# Nanobody substitutions against a DinB family protein

The target is a DinB family protein from Reichenbachiella sp. Its binding site combines a helical surface with neighboring loops.

Target sequence: MTVDQLIHKLEEIYGGNPWHGASMTGLLSSVPNEHFSLPVSPGEKTISHILEHIIAWRQFAIEKLKENQSFDIPLNTEADWPKPQSSSNPKQYYLDRLNQSQRELLSLLKTKDDTWLNEDTHNKSYKNNYLIQGIVEHDLYHSGQIGIFNSLLVAQNNSN

Starting nanobody (VHH) sequence: ELQLVESGGGLVQAGGSLTVSCAASGFTERIRLMGWSRQAPGKERELVAMIFLTGDTDYADTVEGRFTISRDNAKNTLYLQMNSLKPEDTAMYYCVAVAALSPFSIFNFETYWGQGTQVTVSG

Residues are numbered sequentially along each chain, not by an antibody scheme. The site includes the target's helical stretch from Leu140 to Ala155, helical Met24 and Leu27, and loops at Ala22–Ser23 and Val40–Gly43. All structures and outcomes here come from computation, not from experiment.

Each step alters the template, meaning the best design so far. Substitutions are always in the nanobody, whose binding loops are CDR1, CDR2 and CDR3.

## Step 1: D58W and F109T

Asp58 in CDR2 hydrogen-bonds to target Ser41 and rests against Pro42, while Phe109 in CDR3 covers target Gly147 and Ile148. What happens with tryptophan at 58 and threonine at 109?

Result: Predicted affinity is far lower, and the template stays. No reliable binding geometry emerges. Tryptophan may crowd the loop, and threonine may be too small to cover the helix.

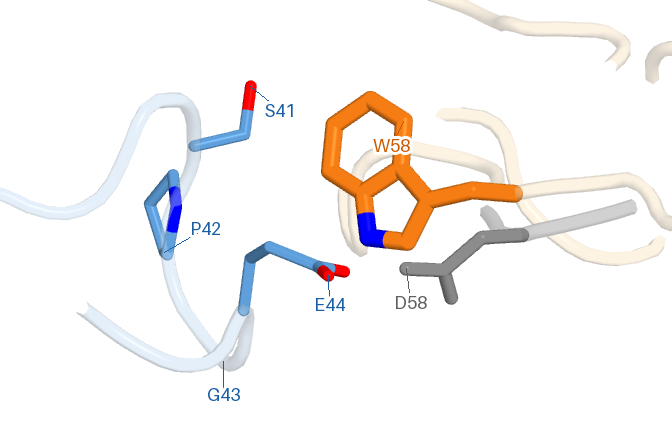
D58W near target Ser41 and Pro42, with the old side chain gray, the new one orange and target residues blue. The close-ups each come from a single predicted structure, whose polar contacts are dashed; the text follows the consensus of the predictions, so the two can differ.

## Step 2: R32W and F107H

Arg32 in CDR1 grazes target Ile148. Phe107 in CDR3 sits among target His20, Ala22, Ser23, Leu27, Leu140, Ser143 and Gly144. How do tryptophan and histidine fare in their places?

Result: The pair is disfavored by the calculation and dropped. The complex cannot be modelled with confidence, but the smaller, more polar histidine plausibly suits this leucine-lined pocket less well.

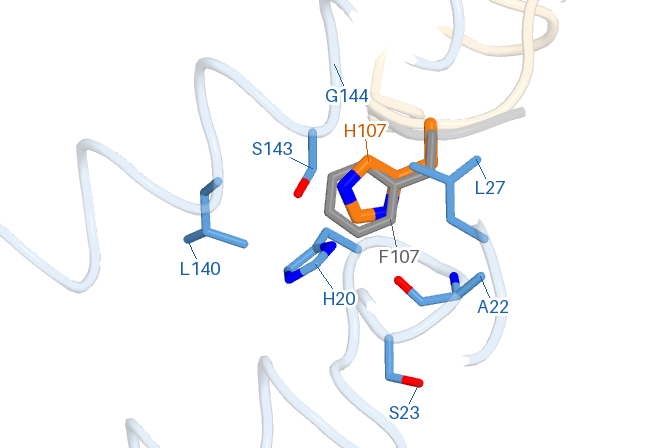
F107H among target His20, Leu27, Leu140 and Ser143.

## Step 3: F109Y and T111S

In CDR3, Phe109 lies over target Gly147 and Ile148, and Thr111 hydrogen-bonds with target Ser151 and touches Ala155. What follows from adding a hydroxyl to the first and removing a methyl from the second?

Result: This is a poorer predicted binder, so the template stands. Its placement is uncertain. Burying the hydroxyl or losing the methyl's packing could be responsible.

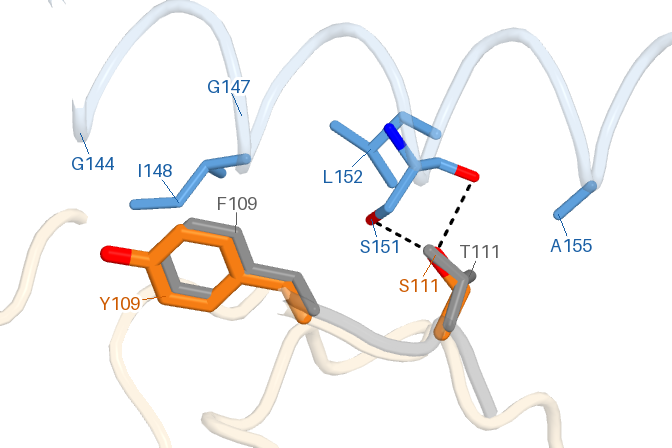
F109Y and T111S along target Gly147, Ile148, Ser151 and Ala155.

## Step 4: N108R and E110D

In CDR3, Asn108 has no lasting target contact and Glu110 only brushes target Ser151. Do an added positive charge and a shorter acid matter?

Result: Predicted affinity is about the same, and the template is retained. Arg108 finds no steady partner and Asp110 remains marginal, which probably explains the indifference.

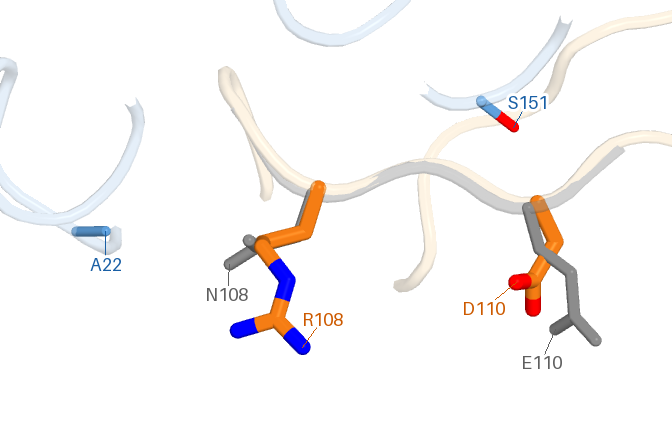
N108R and E110D with target Ala22 and Ser151.

## Step 5: Y59R and I106F

Tyr59 in CDR2 skims target Pro42, and Ile106 in CDR3 leans on target His20 and Leu140. What do arginine and phenylalanine do here?

Result: The calculation finds little difference, and neither is kept. Arg59 stays peripheral, while Phe106 contacts target His20 but not Leu140, suggesting some latitude at 106.

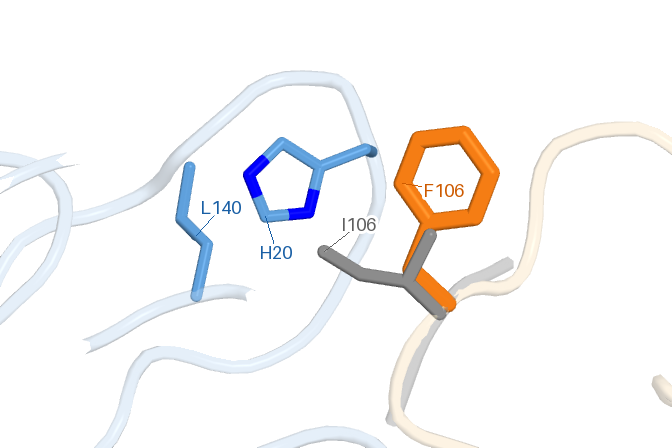
I106F beside target His20 and Leu140.

## Step 6: L53D and I106L

Leu53 in CDR2 has no consistent target partner, whereas Ile106 meets target His20 and Leu140. How does an acid at 53 combine with leucine at 106?

Result: The pair is favored by the calculation and enters the template. Asp53 also lacks a partner, Leu106 touches target His20, and the nanobody's Arg32 settles against target Ile148. These contacts do not clearly explain the gain or assign it to either substitution.

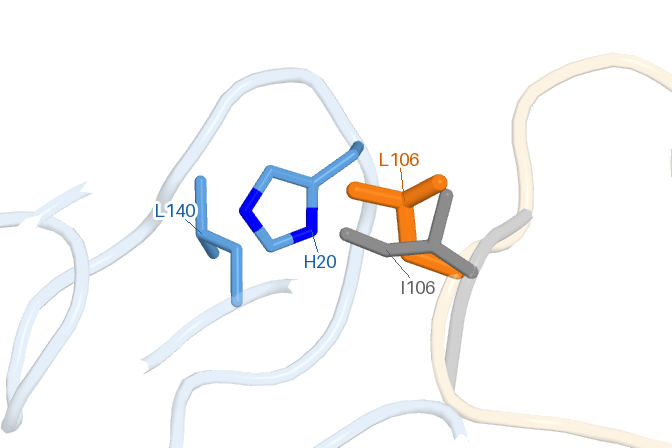
I106L beside target His20 and Leu140.

## Step 7: L106I and F107I

Leu106 touches target His20, and Phe107 fills its pocket, here also reaching target Met24. What if both become isoleucine?

Result: The variant is expected to be a weaker binder and is set aside. Ile106 regains target Leu140, but Ile107 keeps only target Ala22, Leu27 and Ser143. A branched chain apparently cannot fill the space as the ring does.

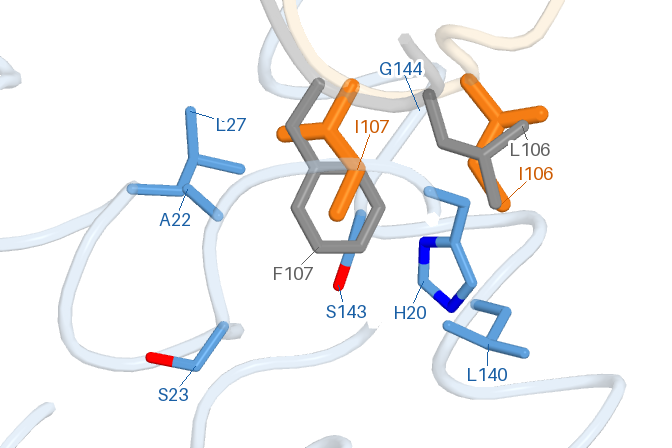
F107I and L106I near target His20, Leu27 and Leu140.

## Step 8: L106V and F107Y

Leu106, against target His20, shrinks to valine. Phe107, enclosed by residues including target Leu27 and Gly144, gains a hydroxyl. What is the effect?

Result: The change is computed to be unfavorable and is not kept. Val106 makes only glancing contact, and Tyr107 stays in the pocket but loses target His20, Met24 and Gly144. The hydroxyl may displace the ring.

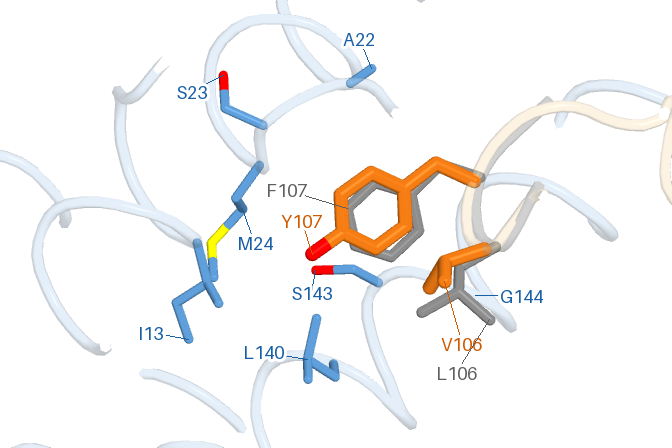
F107Y and L106V near target Ala22, Met24 and Leu140.

## Step 9: L106T and E110Q

Leu106 rests on target His20, and Glu110 grazes target Ser151. What comes of making the first polar and the second uncharged?

Result: Predicted affinity hardly moves, and the template stays. Thr106 skims target Gly144, Gln110 still grazes Ser151, and the nanobody's Phe107 loses target Met24. Neither substituted side chain seems essential.

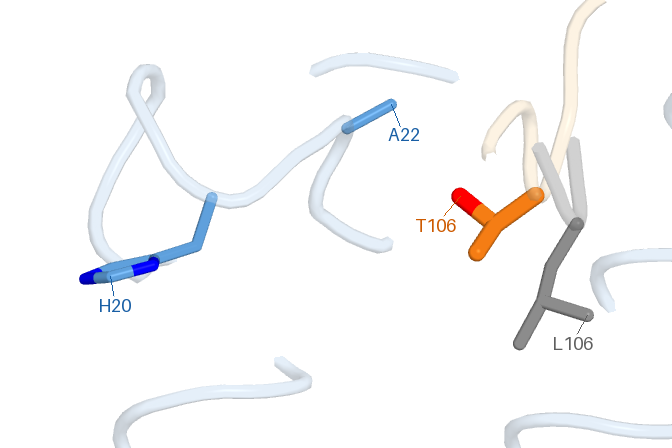
L106T near target His20 and Ala22.

## Step 10: V98A and T111V

In CDR3, Val98 contacts target Ile148 and Leu152, while Thr111 hydrogen-bonds with target Ser151 and touches Ala155. What happens when 98 is trimmed and the hydroxyl at 111 becomes a methyl?

Result: Predicted affinity is higher, and both substitutions join the template. Val111 gives up the hydrogen bonds but nestles against target Ser151, Leu152 and Ala155. Ala98 scarcely reaches target Ile148, and the nanobody's Phe52 gains contact with target Gln145. Valine may better match this largely nonpolar stretch, though its effect is not isolated.

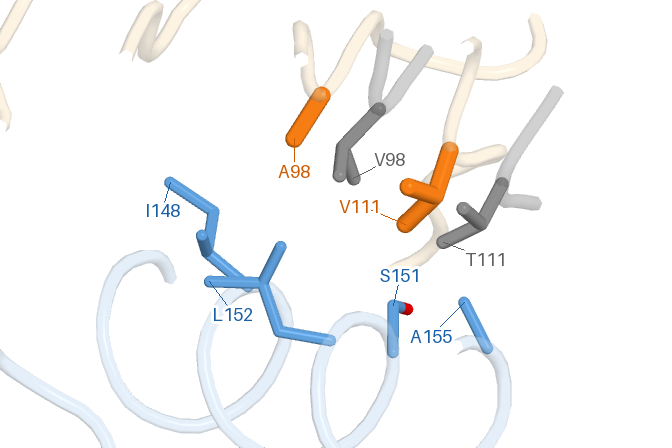
T111V and V98A against target Ile148, Ser151, Leu152 and Ala155.

## Step 11: T54V and F104N

Thr54 in CDR2 touches and hydrogen-bonds to target Tyr141, and Phe104 in CDR3 lies against target Trp19. How do valine and asparagine compare?

Result: The calculation treats the pair as roughly neutral, leaving the template unchanged. Both new residues touch the same partners, although Val54 lacks the hydrogen bond. That bond and the ring at 104 appear dispensable.

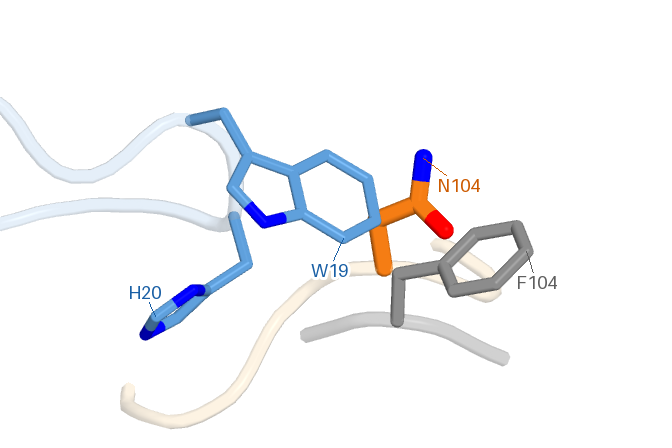
F104N beside target Trp19 and His20.

## Step 12: L33T and F107L

Leu33 in CDR1 contacts target Ile148, while Phe107 occupies its pocket. What do the smaller threonine and leucine bring?

Result: This is a much poorer predicted binder and is discarded. Thr33 still meets target Ile148, but Leu107 loses target His20, Leu140 and Gly144. The nanobody's Met50 leaves target Ser41, and its Asp61 nears the like-charged target Glu44. An underfilled pocket is a likely contributor.

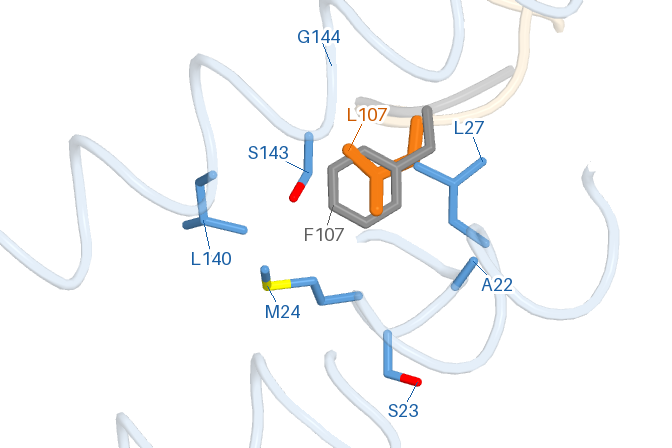
F107L among target Ala22, Leu27, Leu140 and Ser143.

## Step 13: D58N and F107Q

Asp58 touches target Pro42 and hydrogen-bonds to Ser41 and the Gly43 backbone. Phe107 spans the pocket from target His20 to Gly144. What if both become amides?

Result: The pair is strongly disfavored by the calculation and dropped. Asn58 switches to target Glu44, and the nanobody's Leu47 and Met50 slip off target Pro42. Gln107 hydrogen-bonds to the backbone of target Ala22 but otherwise contacts only Leu27 and Ser143. New polar bonds seemingly cannot offset the disruption of both patches.

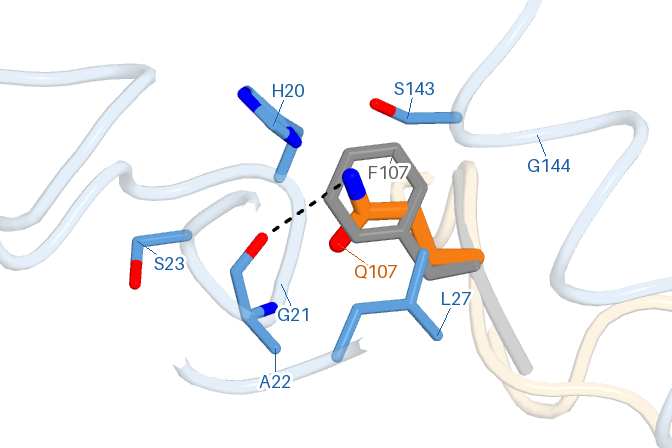
F107Q near target Ala22, Leu27 and Ser143.

## Step 14: D58L and F109L

Asp58 holds the target's Ser41–Gly43 loop. Phe109 covers target Gly144, Gly147 and Ile148, its backbone bonding to Ser151. How does leucine serve at both positions?

Result: A far weaker binder is expected, and the template stands. No dependable arrangement is found. Leucine cannot form aspartate's side-chain hydrogen bonds, and may cover the flat glycine surface less well than a ring.

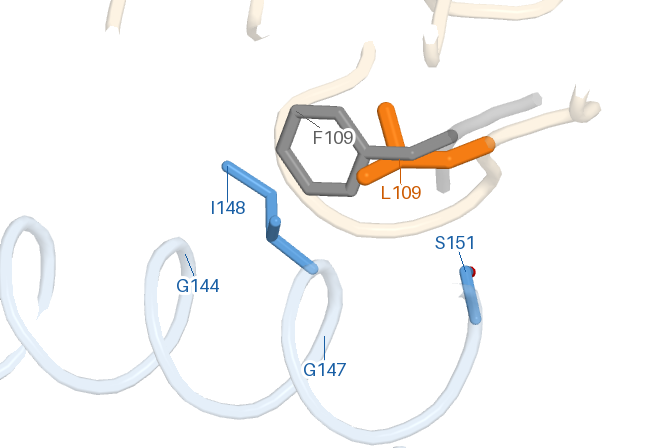
F109L over target Gly144, Gly147, Ile148 and Ser151.

## Step 15: T54E and V96W

Thr54 touches and hydrogen-bonds to target Tyr141, and Val96 in CDR3 just reaches target Leu152. What does enlarging both do?

Result: The change is computed to be highly unfavorable and is rejected. Glu54 hydrogen-bonds to target Tyr141 but loses the packing, and Trp96 presses on target Leu152. The contacts do not explain so large a drop, though tryptophan might strain the base of CDR3.

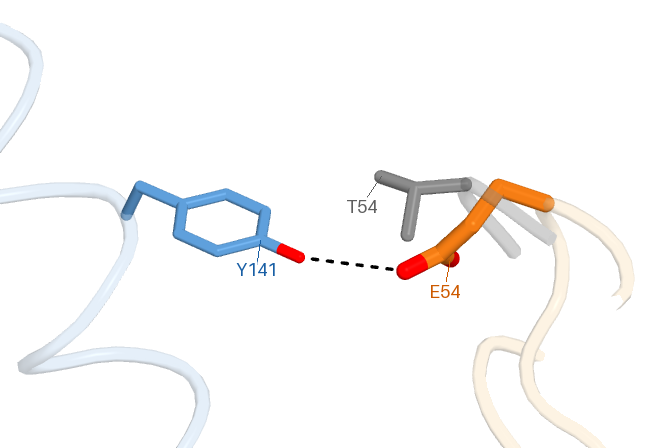
T54E beside target Tyr141.

## Step 16: D56E and F104A

Asp56 in CDR2 lightly contacts target Tyr141, and Phe104 lies against target Trp19. What follows from lengthening the acid and removing the ring?

Result: This is a better predicted binder and becomes the template. Glu56 hydrogen-bonds to target Tyr141 and Gln145, while Ala104 has no stable contact. The acid's extra reach is a plausible cause, but the substitutions are not tested separately.

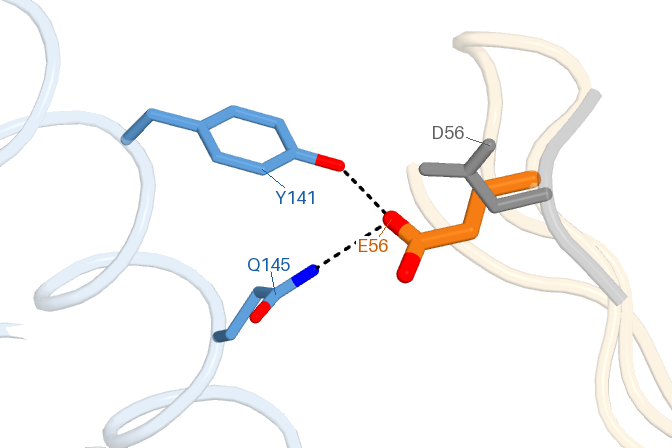
D56E beside target Tyr141 and Gln145.

## Step 17: L101V and N108E

Neither Leu101 nor Asn108 in CDR3 consistently touches the target. Do valine and glutamate alter anything?

Result: Predicted affinity is essentially level, so the template remains. Both positions stay unengaged, probably the reason. The nanobody's Ala104 gains target Trp19, and its Phe107 gains target Met24 and Leu140, without evident benefit.

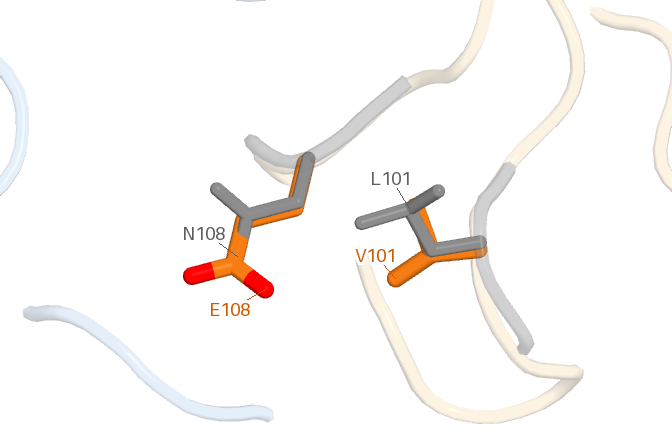
L101V and N108E, with no target residue close enough to draw.

## Step 18: A104N and S105A

Ala104 and Ser105 in CDR3 lack steady target partners. What do asparagine and alanine change?

Result: The calculation shows no clear preference, and the template is kept. Asn104 contacts target Trp19 and Ala105 brushes target His20, suggesting that this edge contributes little.

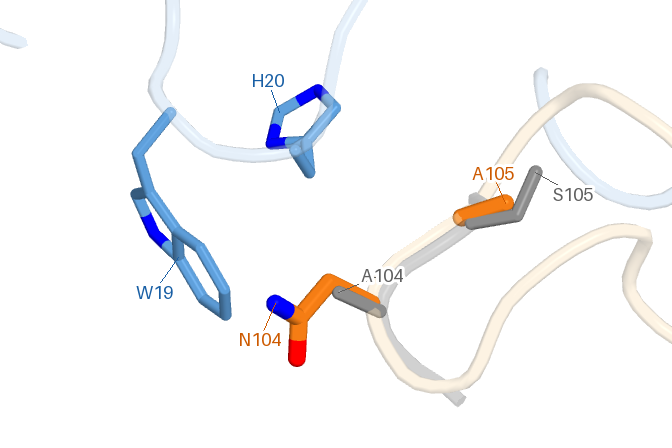
A104N and S105A near target Trp19 and His20.

## The final design

The best design is the template from step 16, carrying L53D, D56E, V98A, F104A, I106L and T111V. It is a far better predicted binder than the starting nanobody, and its interface is modelled with moderate confidence.

Final sequence: ELQLVESGGGLVQAGGSLTVSCAASGFTERIRLMGWSRQAPGKERELVAMIFDTGETDYADTVEGRFTISRDNAKNTLYLQMNSLKPEDTAMYYCVAAAALSPASLFNFEVYWGQGTQVTVSG

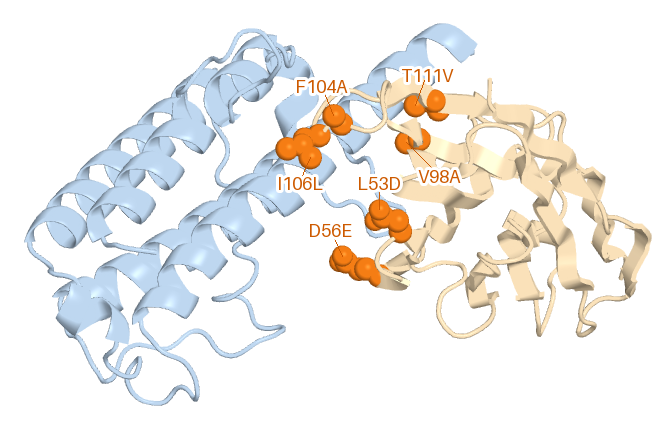
The final complex, with the target pale blue, the nanobody pale orange and side chains that differ from the start as orange spheres.

## What this target wants from a binder

Because substitutions come in pairs, single-position lessons are inferences. The predictions favor phenylalanine at nanobody position 107, in the pocket by target Leu27 and Ser143, and at 109, over target Gly147 and Ile148. They also favor Asp58 hydrogen-bonding to the target's Ser41–Gly43 loop, with the nanobody's Leu47, Met50 and Ala60 around target Pro42.

Along the helix, the favored nanobody has Glu56 reaching target Tyr141 and Gln145, nonpolar Leu33 and Phe52 on target Ile148, and Val111, paired with a small Ala98, against target Leu152 and Ala155. Nanobody positions 104, 106, 108 and 110 appear tolerant.

The predictions argue against combining Glu54 with a bulky Trp96, and against replacing Asp58, Phe107 or Phe109: every variant that does so is disfavored, even with a close relative such as asparagine or tyrosine.